How does a small protein hold on to a surface that is mostly negative charge? The target here is a DUF3800 domain-containing protein from Mycobacteriales, and the site in question is a stretch of helix and the loop beside it, crowded with acidic side chains and broken by only a few greasy ones. A binder has to answer that charge with positive groups, yet still find somewhere to bury its nonpolar surface. The binder is a nanobody, a single antibody domain that reaches out with three loops, CDR1, CDR2 and CDR3, helped by some framework residues. Everything said here about structure or binding is a computer's prediction; nothing has been measured, and whether any of these designs really binds is unknown.

Target sequence: MLLAYIDETYKRGEEHWVSALACPADSIPEITAALDEVVERAVDRFPELDEDAELHGYEVDAGSGHWEPLKGKARARVSVYRDAVETIASFEDLAWFRGGLIERKVDWHASNDPHEWSLKFTLEKLNVHAKNQDQHILCICDEVQNRDVYREKLQDYRRNGTGGYTPSRLPRIADTLHFAPSCHSRMVQAVDMVTYVLNRHRHPAEHEKTRAFYAELWDMLEDLRARGSVRYWPL
Starting binder sequence: DVQLQESGGGLVQAGGSLRLSCAASGSIYDFRLLGWWRQAPGKEREFVARISRSGRIRLADSVKGRFTISIDSAENTLALQMNRLKPEDTAVYYCFAHTTRSYWGQGTQVTVSS

This is the structural model for those sequences.
């Protein structure tokens, strides 16, 4: 049994991405313990942090939410983010799938939904990944996303296929899309962290140090990207 | 407004023991986190040991098996028992407590001679 943890990112009018981290179910306890240790190391250095702090890409970057105590300590926030990404990158059982619609390049057709395109590209890649390993894959999203839209789309794909050039009824995607709150899942937090890196890679910051930092994180994720795949349209 | 006062520091030979105490002006059980940090001359302050409200204990790798952190509820104090002390344990030791705000003690000097 494989598990995929799904998140999304977008820049309105520019691009929409659906991002997934996939691994064997047996790997999850070790990955979870390693990410718990990232937060414990942060508390060792900055004891004003909550031991149960959630790893959220935006919140670590901005110094908000659980990371508010580090708002004035940019080097500390960078160090925490790097530690988390290095930890995720160290797991050879993880693979990273990204489906994207480049909205700025599309002559808009009525009824097209950028989210739908991004979702189906990613689900098709996850289905192939599971098929190549002769397994099924269960998909888990963050509970704060629009759950009914995602469930209806997956149900439609199973009845009618994903459409487009390489349609699939997604036979290796087990059951419906499931949802878990980020506060109870380091895996949901892990996909959030790398999805934020994806957003920063696609939309580089104007500030040079910030741009260079996320380019470094992107490069650290090279093997994770290579074990997975990417599909976006238009090219 | 919380005050923290460390005691029990001093000079000790390598292999010896010391017990540090940290007295708090409020109930020690009101804090989300309690702990000890240390700073040697010319070095950054480093983590030694901490205990959470839930009773979870974490120790730095350099002190595991030698140091023990505990709460003395009768005395309303945080304690650090330091055994098998080494010269590299020489530092100023600071008590730390956190709720919605952070509180640091003024520190107590521990010196371990060879």
């Amino acid at each position: 049994m494989l598990l995929a943890y799904i998140d999304e990112t977008y820049k309105r009018g520019e691009e929409h991405w659906v991002s997934a981290l996939a691994c064997p179910a047996d790997s999850i306890p070790e990955i979870t313990a390693a990410l718990d240790e990232v937060v414990e190391r942060a508390v060792d250095r900055f004891p004003e942090l909550d031991e149960d702090a959630e790893l959220h890409g935006y919140e670590v970057d901005a110094g908000s939410g659980h990371w508010e105590p580090l708002k004035g300590k940019a080097r500390a926030r960078v160090s925490v983010y790097r530690d988390a990404v290095e930890t995720i990158a160290s797991f050879e059982d993880l693979a990273w799938f990204r489906g994207g619609l480049i909205e700025r390049k599309v002559d808009w057709h009525a009824s097209n939904d950028p989210h739908e395109w991004s979702l189906k590209f990613t689900l098709e890649k996850l289905n192939v990944h599971a098929k190549n390993q002769d397994q099924h894959i269960l998909c888990i999203c963050d509970e704060v996303q629009n759950r009914d839209v995602y469930r209806e789309k997956l149900q439609d794909y199973r009845r009618n296929g994903t459409g487009g050039y390489t349609p699939s009824r997604l036979p290796r995607i087990a059951d419906t899309l499931h949802f878990a709150p980020s506060c109870h899942s380091r895996m949901v937090q892990a996909v959030d962290m790398v999805t934020y890196v994806l957003n920063r890679h696609r939309h580089p910051a104007e500030h040079e140090k910030t741009r260079a930092f996320y380019a470094e994180l992107w490069d650290m994720l090279e093997d994770l990207r290579a074990r997975g795949s990417v599909r976006y349209w238009p090219l | 407004d919380v005050q923290l006062q460390e005691s029990g520091g001093g000079l000790v030979q390598a292999g010896g023991s010391l017990r540090l105490s940290c007295a708090a002006s409020g109930s020690i059980y009101d804090f989300r986190l309690l702990g000890w940090w240390r700073q040697a001359p010319g070095k950054e302050r480093e983590f030694v040991a901490r205990i959470s409200r839930s009773g979870r204990i974490r120790l730095a790798d350099s002190v595991k098996g030698r140091f023990t952190i505990s709460i003395d509820s009768a005395e309303n104090t945080l304690a650090l028992q330091m055994n098998r002390l080494k010269p590299e344990d020489t530092a100023v030791y600071y008590c730390f407590a956190h709720t919605t705000r952070s509180y640091w003690g003024q520190g107590t000097q521990v010196t371990v001679s060879s």

Residues are numbered sequentially along each chain as shown, not by an antibody scheme. On the target, the helix offers E37, E40, R41, V43 and D44, and the loop offers P47, E48, L49, D50 and E51. In the starting model, the binder's R32, R50, R56 and R58 form salt bridges with these acids, while its W37, F96 and W104 rest against P47, F47 lies on D44, and H98 meets E48. This design is the first reference; each step changes the current reference, which is replaced only when a variant is predicted to do better.

What happens with Y29S in CDR1 together with R101D in CDR3, one mutation trading an aromatic ring for a small polar group, the other reversing a charge?

Prediction: the pair is favored by the calculation, a plain gain, and both mutations enter the reference. Neither position has a lasting target contact before or after. Nearby, the binder's L33 now rests against E51, while R32 loses its packing against D50. These small shifts don't clearly explain the gain, and the two mutations can't be credited separately.

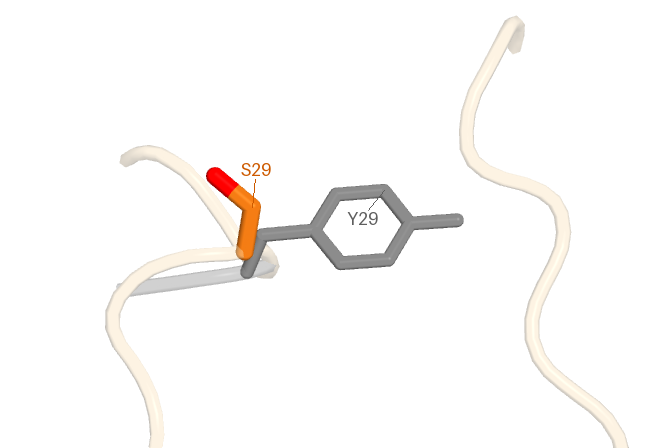
Close-up of Y29S, with the old side chain in gray and the new one in orange; no target residue (these would be blue) is close enough to be drawn. Throughout, dashed lines are the polar contacts of just the one model drawn; some don't hold up in repeat predictions, and the text doesn't count them.

Next, R32K in CDR1 and R50V in CDR2. The first keeps a positive charge; the second removes one. Can the interface absorb both?

Prediction: binding is far weaker, so the reference stays as it is. In the reference, R32 has a salt bridge with D50, and R50 has salt bridges with E40, D44 and E51, a hydrogen bond to the backbone of E40, and packing on V43. In the variant, K32 only grazes D50 and H66, V50 only grazes P47, and the whole binding pose differs. A likely reason is that valine has no charge to offer the acids, though the pair leaves the share of each mutation open.

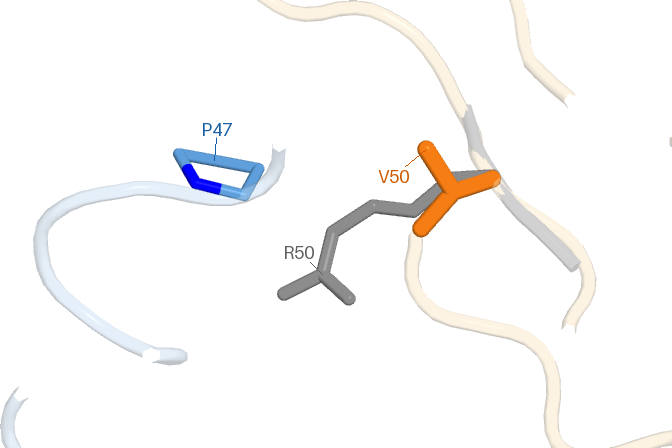
Close-up of R50V near the target's P47, with the old binder laid onto the new pose.

Now a quiet-looking swap: L34M in CDR1, one nonpolar side chain for another. Does it matter?

Prediction: harmless, with no real change, and the reference is kept. Neither L34 nor M34 has a steady contact with the target, which fits an indifferent result.

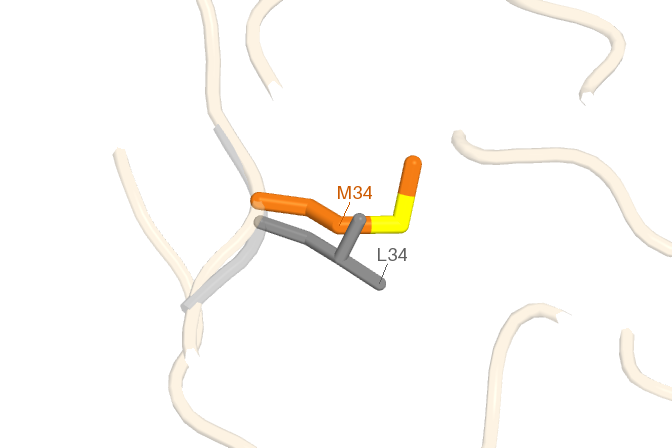
Close-up of L34M; no target residue is close enough to be drawn.

What if S52T in CDR2 adds a little bulk while F96L in CDR3 gives up an aromatic ring?

Prediction: the combination is strongly disfavored by the calculation, and neither mutation is kept. T52 sits against E51, which S52 only grazes, and L96 still covers P47 as F96 does. Meanwhile, L33 loses its contact with E51. Losing the broad aromatic face at 96 may contribute, but the contacts alone hardly account for so large a drop, and the step doesn't separate the two mutations.

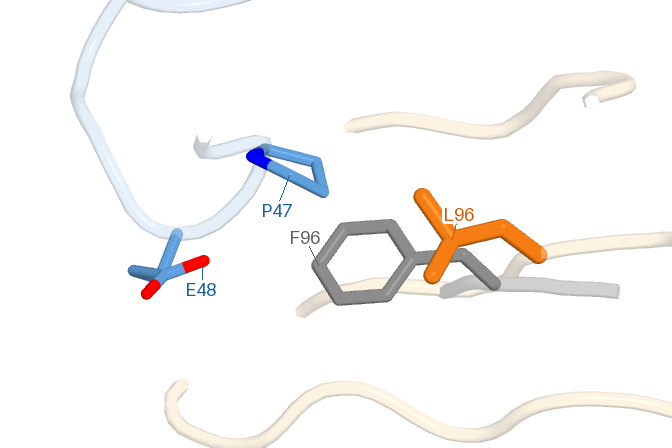
Close-up of F96L beside the target's P47 and E48.

Consider H98F, alone in CDR3. Would a purely nonpolar ring serve better than histidine here?

Prediction: binding is weaker, a plain loss rather than a collapse, and H98 remains in the reference. Both side chains lie against E48. With F98, the binder's R32 gains packing on D50 and a hydrogen bond to the backbone of E48, but L33 lets go of E51. The inference is that phenylalanine, having no polar group on its side chain, has little to offer an acidic loop, and the new R32 contacts don't make up for it.

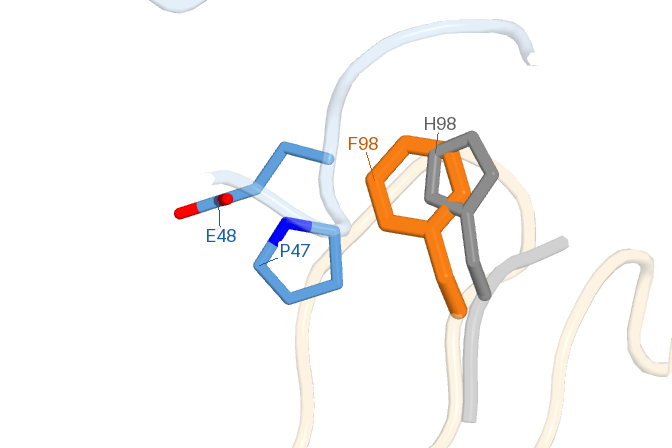
Close-up of H98F beside the target's P47 and E48.

Does adding positive charge always help against acids? Take S52R, which introduces an arginine in CDR2, with R58K, which keeps the charge at 58 but changes its carrier.

Prediction: the pair is harmful, by a large margin, and the reference is unchanged. In the reference, R58 makes salt bridges with E37 and D44 and packs on E40 and D44, while S52 only brushes E51. For the variant, the model doesn't settle on a trustworthy placement, so its new contacts can't be read. Charge count alone evidently doesn't secure a good prediction, but which mutation does the damage stays unresolved.

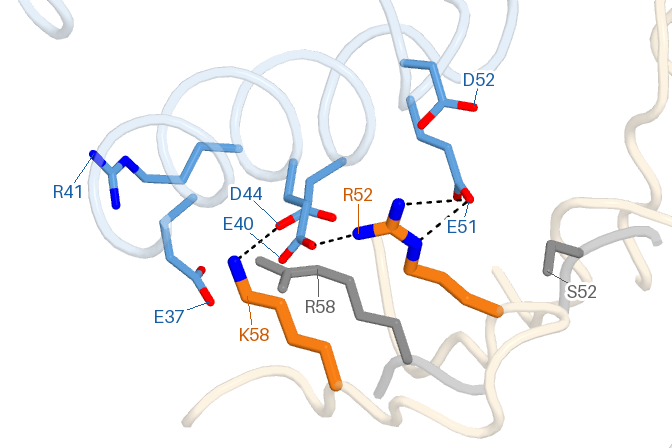
Close-up of R58K and S52R among the target's E37, E40, R41, D44, E51 and D52.

R50F puts a bulky aromatic ring in place of the CDR2 arginine, with nothing else altered. Can size stand in for charge?

Prediction: binding is far weaker, and the reference keeps R50. That arginine has salt bridges with E40, D44 and E51, a hydrogen bond to the backbone of E40, and packing on V43. The variant has no reliable pose to compare. Since this mutation is tested alone, the loss belongs to position 50; the probable reason is that phenylalanine can't pair with the three acids.

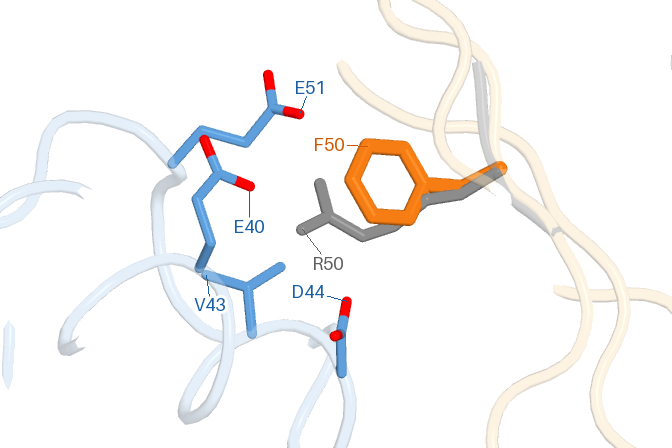
Close-up of R50F near the target's E40, V43, D44 and E51, with the variant laid onto the earlier design's pose.

Now S102Y in CDR3, a small polar residue replaced by a large aromatic one that can still hydrogen-bond. What do extra contacts buy?

Prediction: this mutation is strongly disfavored, despite a busier local interface, and is not carried forward. S102 barely reaches E48. Y102 packs on H66, E68 and P69, its side chain hydrogen-bonds to the backbone of E48, and its own backbone hydrogen-bonds to E68. But the pose shifts: W37 loses its hydrogen bond to the backbone of D44 and its packing on P47, and L33 moves from E51 to D50, even as F47 gains P47 and E48. Tyrosine's bulk probably forces the shift, and the new contacts don't appear to repay it.

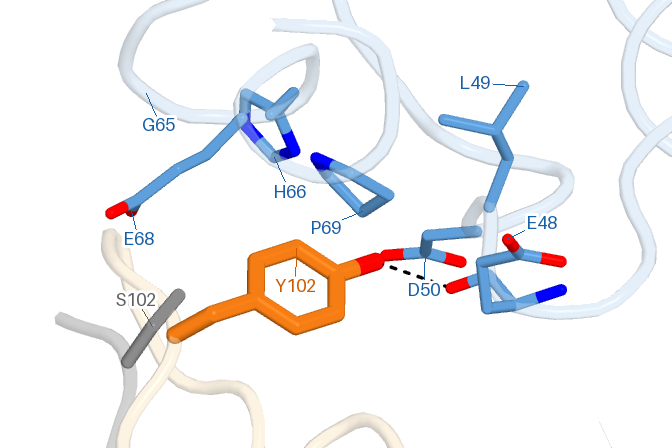
Close-up of S102Y near the target's E48, L49, D50, G65, H66, E68 and P69, with the old binder laid onto the new pose.

Return to position 98 with H98R, which places a full positive charge at the CDR3 position where phenylalanine was tried. How does the loop respond?

Prediction: binding is stronger, a plain improvement, and R98 joins S29 and D101 in the reference. H98 only packs on E48. R98 keeps that packing and adds a salt bridge with D50 and hydrogen bonds to the backbone of P47 and L49. A long, positively charged side chain plausibly suits this acidic loop better than either histidine or phenylalanine.

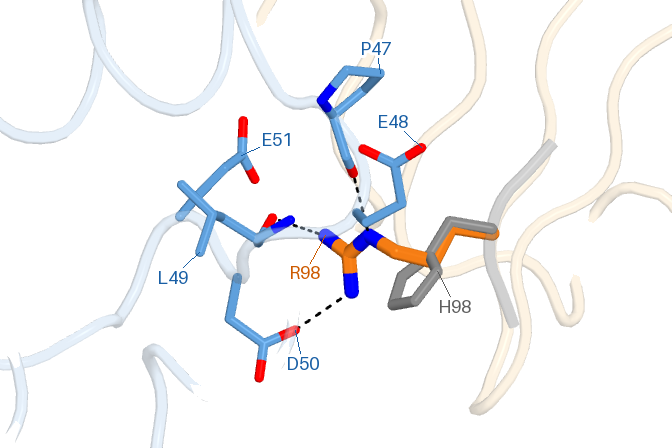
Close-up of H98R among the target's P47, E48, L49, D50 and E51.

Is there room for larger rings? L33F in CDR1 and F96W in CDR3 enlarge two nonpolar side chains at once.

Prediction: the pair is harmful, and heavily so; the reference retains L33 and F96. Those residues rest on E51 and P47 respectively, but the variant yields no dependable pose from which to read replacements. Added bulk may be hard to accommodate, though the step can't say at which position.

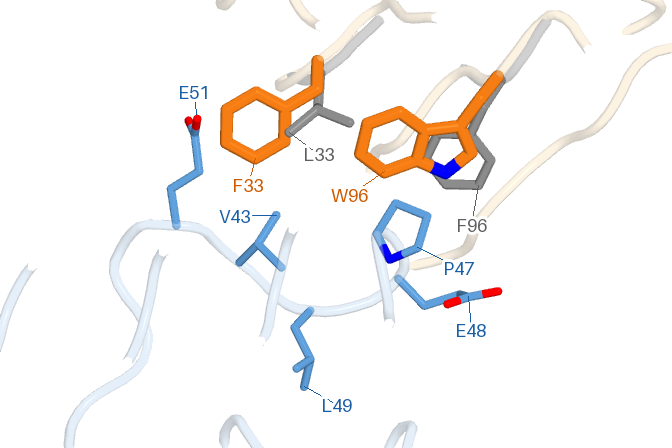
Close-up of L33F and F96W near the target's V43, P47, E48, L49 and E51, with the variant laid onto the earlier design's pose.

What if R98F removes the new arginine while T100S trims a neighboring CDR3 residue?

Prediction: binding is far weaker, and both mutations are left out. F98 still lies against E48, but the salt bridge with D50 and the hydrogen bonds to the backbone of P47 and L49 are gone. L33 also loses E51, while R32 gains a hydrogen bond to the backbone of E48. Position 100 has no steady contact either way. The lost charge at 98 is the likelier cause, in line with the earlier H98F result, although T100S is not tested alone.

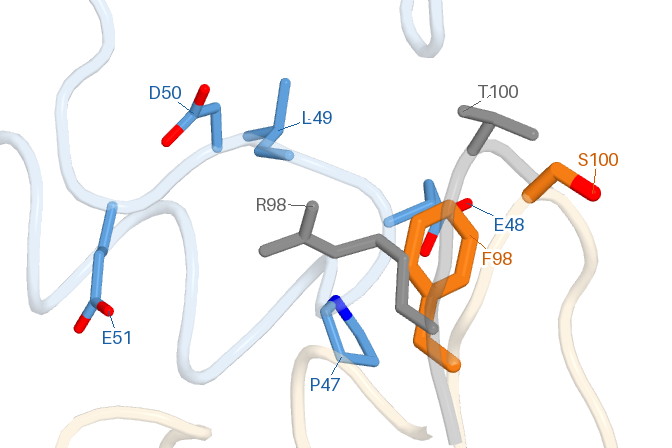
Close-up of R98F and T100S near the target's P47, E48, L49, D50 and E51.

Does every arginine in CDR2 earn its place? R53G strips one down to no side chain beyond a hydrogen.

Prediction: harmless; the calculation sees essentially no difference, and the reference keeps R53. Neither residue has a lasting target contact, so this positive charge seems to do little for the interface.

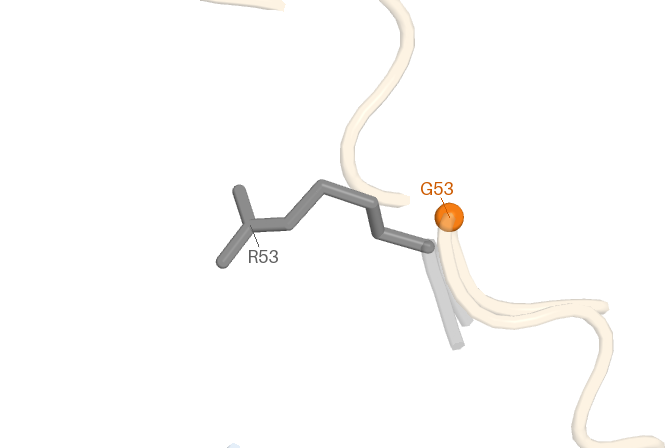
Close-up of R53G; no target residue is close enough to be drawn.

And if L34M and R53G are made together, do two quiet positions stay quiet?

Prediction: yes, predicted binding is about level with the reference, which stands. Neither position touches the target steadily in either form, and no hidden penalty emerges from combining them.

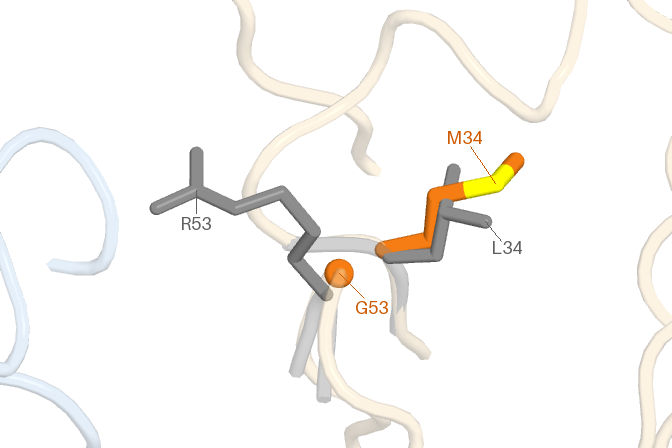
Close-up of L34M and R53G; no target residue is close enough to be drawn.

L34M comes back, this time with T100K, which adds a positive charge to CDR3. Does the acidic site reward it?

Prediction: the pair is harmless but brings no gain, and the reference is retained. K100, like T100, makes no steady contact, and the same holds at position 34. A charge that doesn't meet an acid apparently adds little.

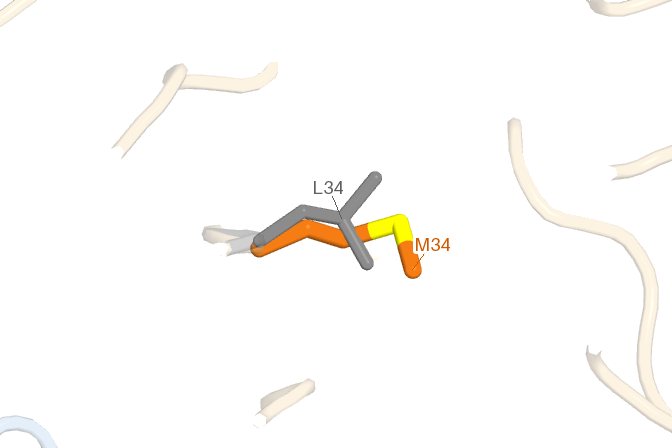
Close-up of L34M; no target residue is close enough to be drawn.

Then L34M with I57T, the latter swapping a nonpolar CDR2 side chain for a smaller polar one. Is the balance disturbed?

Prediction: neither favored nor disfavored to any real degree, so the reference goes on unchanged. Both positions lack lasting target contacts before and after, consistent with the flat result.

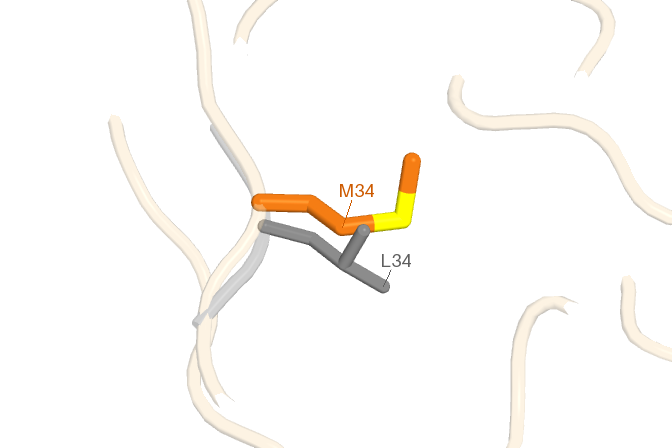
Close-up of L34M; no target residue is close enough to be drawn.

Could rings that carry polar groups replace two CDR2 arginines? The mutations are R50Y and R58H.

Prediction: strongly harmful, and both arginines stay. Together they supply salt bridges to E37, E40, D44 and E51; the variant has no pose firm enough to show what replaces them. Tyrosine is normally uncharged and histidine only partly charged, so weaker pairing with the acids is a reasonable inference, with the blame still shared between the two.

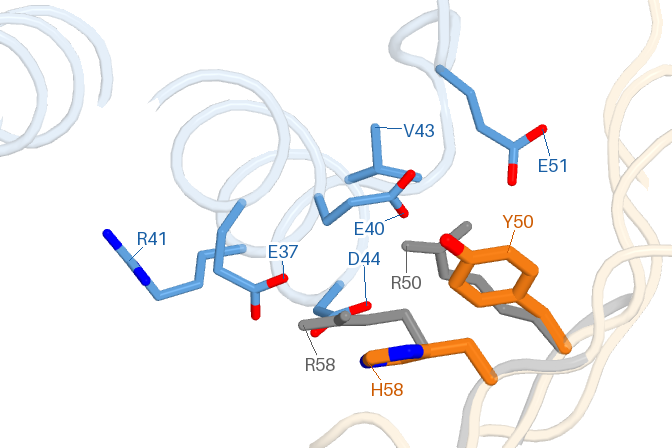
Close-up of R50Y and R58H among the target's E37, E40, R41, V43, D44 and E51, with the variant laid onto the earlier design's pose.

What does I57T do by itself?

Prediction: harmless, with predicted binding essentially unchanged, and I57 remains. Residue 57 has no steady target contact in either form. L33 picks up packing on P47, but this doesn't translate into a noticeable gain.

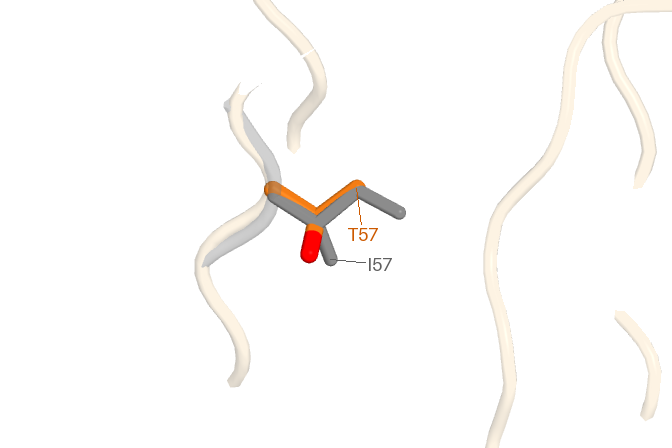
Close-up of I57T; no target residue is close enough to be drawn.

The best design overall is therefore the reference carrying Y29S, R101D and H98R, predicted to bind far more strongly than the starting design, with a confidently modelled interface.

Final binder sequence: DVQLQESGGGLVQAGGSLRLSCAASGSISDFRLLGWWRQAPGKEREFVARISRSGRIRLADSVKGRFTISIDSAENTLALQMNRLKPEDTAVYYCFARTTDSYWGQGTQVTVSS

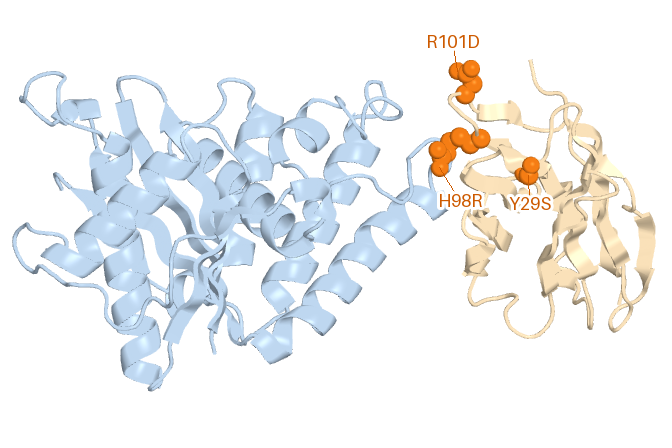
The whole final complex, with the target in pale blue, the binder in pale orange, and the side chains that differ from the start as orange spheres.

So what does this target want from a binder? The predictions favor arginines placed where they meet acids. R50 is the clearest case: phenylalanine alone is costly there, and valine and tyrosine also fail, though in company. R58 answers E37 and D44, and lysine and histidine both fare badly in its place, again only within pairs. R32 pairs with D50, but its one replacement, lysine, comes alongside R50V, so its own worth is unsettled. R56 bridges E40 and E51 and is never varied. At 98, arginine is preferred to histidine, and histidine to phenylalanine.

Around these charges, the predictions favor a nonpolar patch over P47, built from W37, F96 and W104, with F47 against D44. Only F96 is varied, and leucine and tryptophan both accompany large losses, each with a partner mutation. L33 is best left alone for now, since L33F is seen only beside F96W.

What should be avoided? Above all, uncharged replacements at 50, and bulk at 102, where tyrosine gains contacts but shifts the pose. Changes at 52 appear only in losing pairs and deserve caution rather than a verdict. Positions 34, 53 and 57 tolerate the mutations tried and are freer to vary, as 100 seems to be for lysine. The gain from S29 and D101 belongs to the pair, and the contacts leave its cause open. The broad lesson is that, on an acidic surface, the predictions reward a positive charge for where it lands, not merely for being there.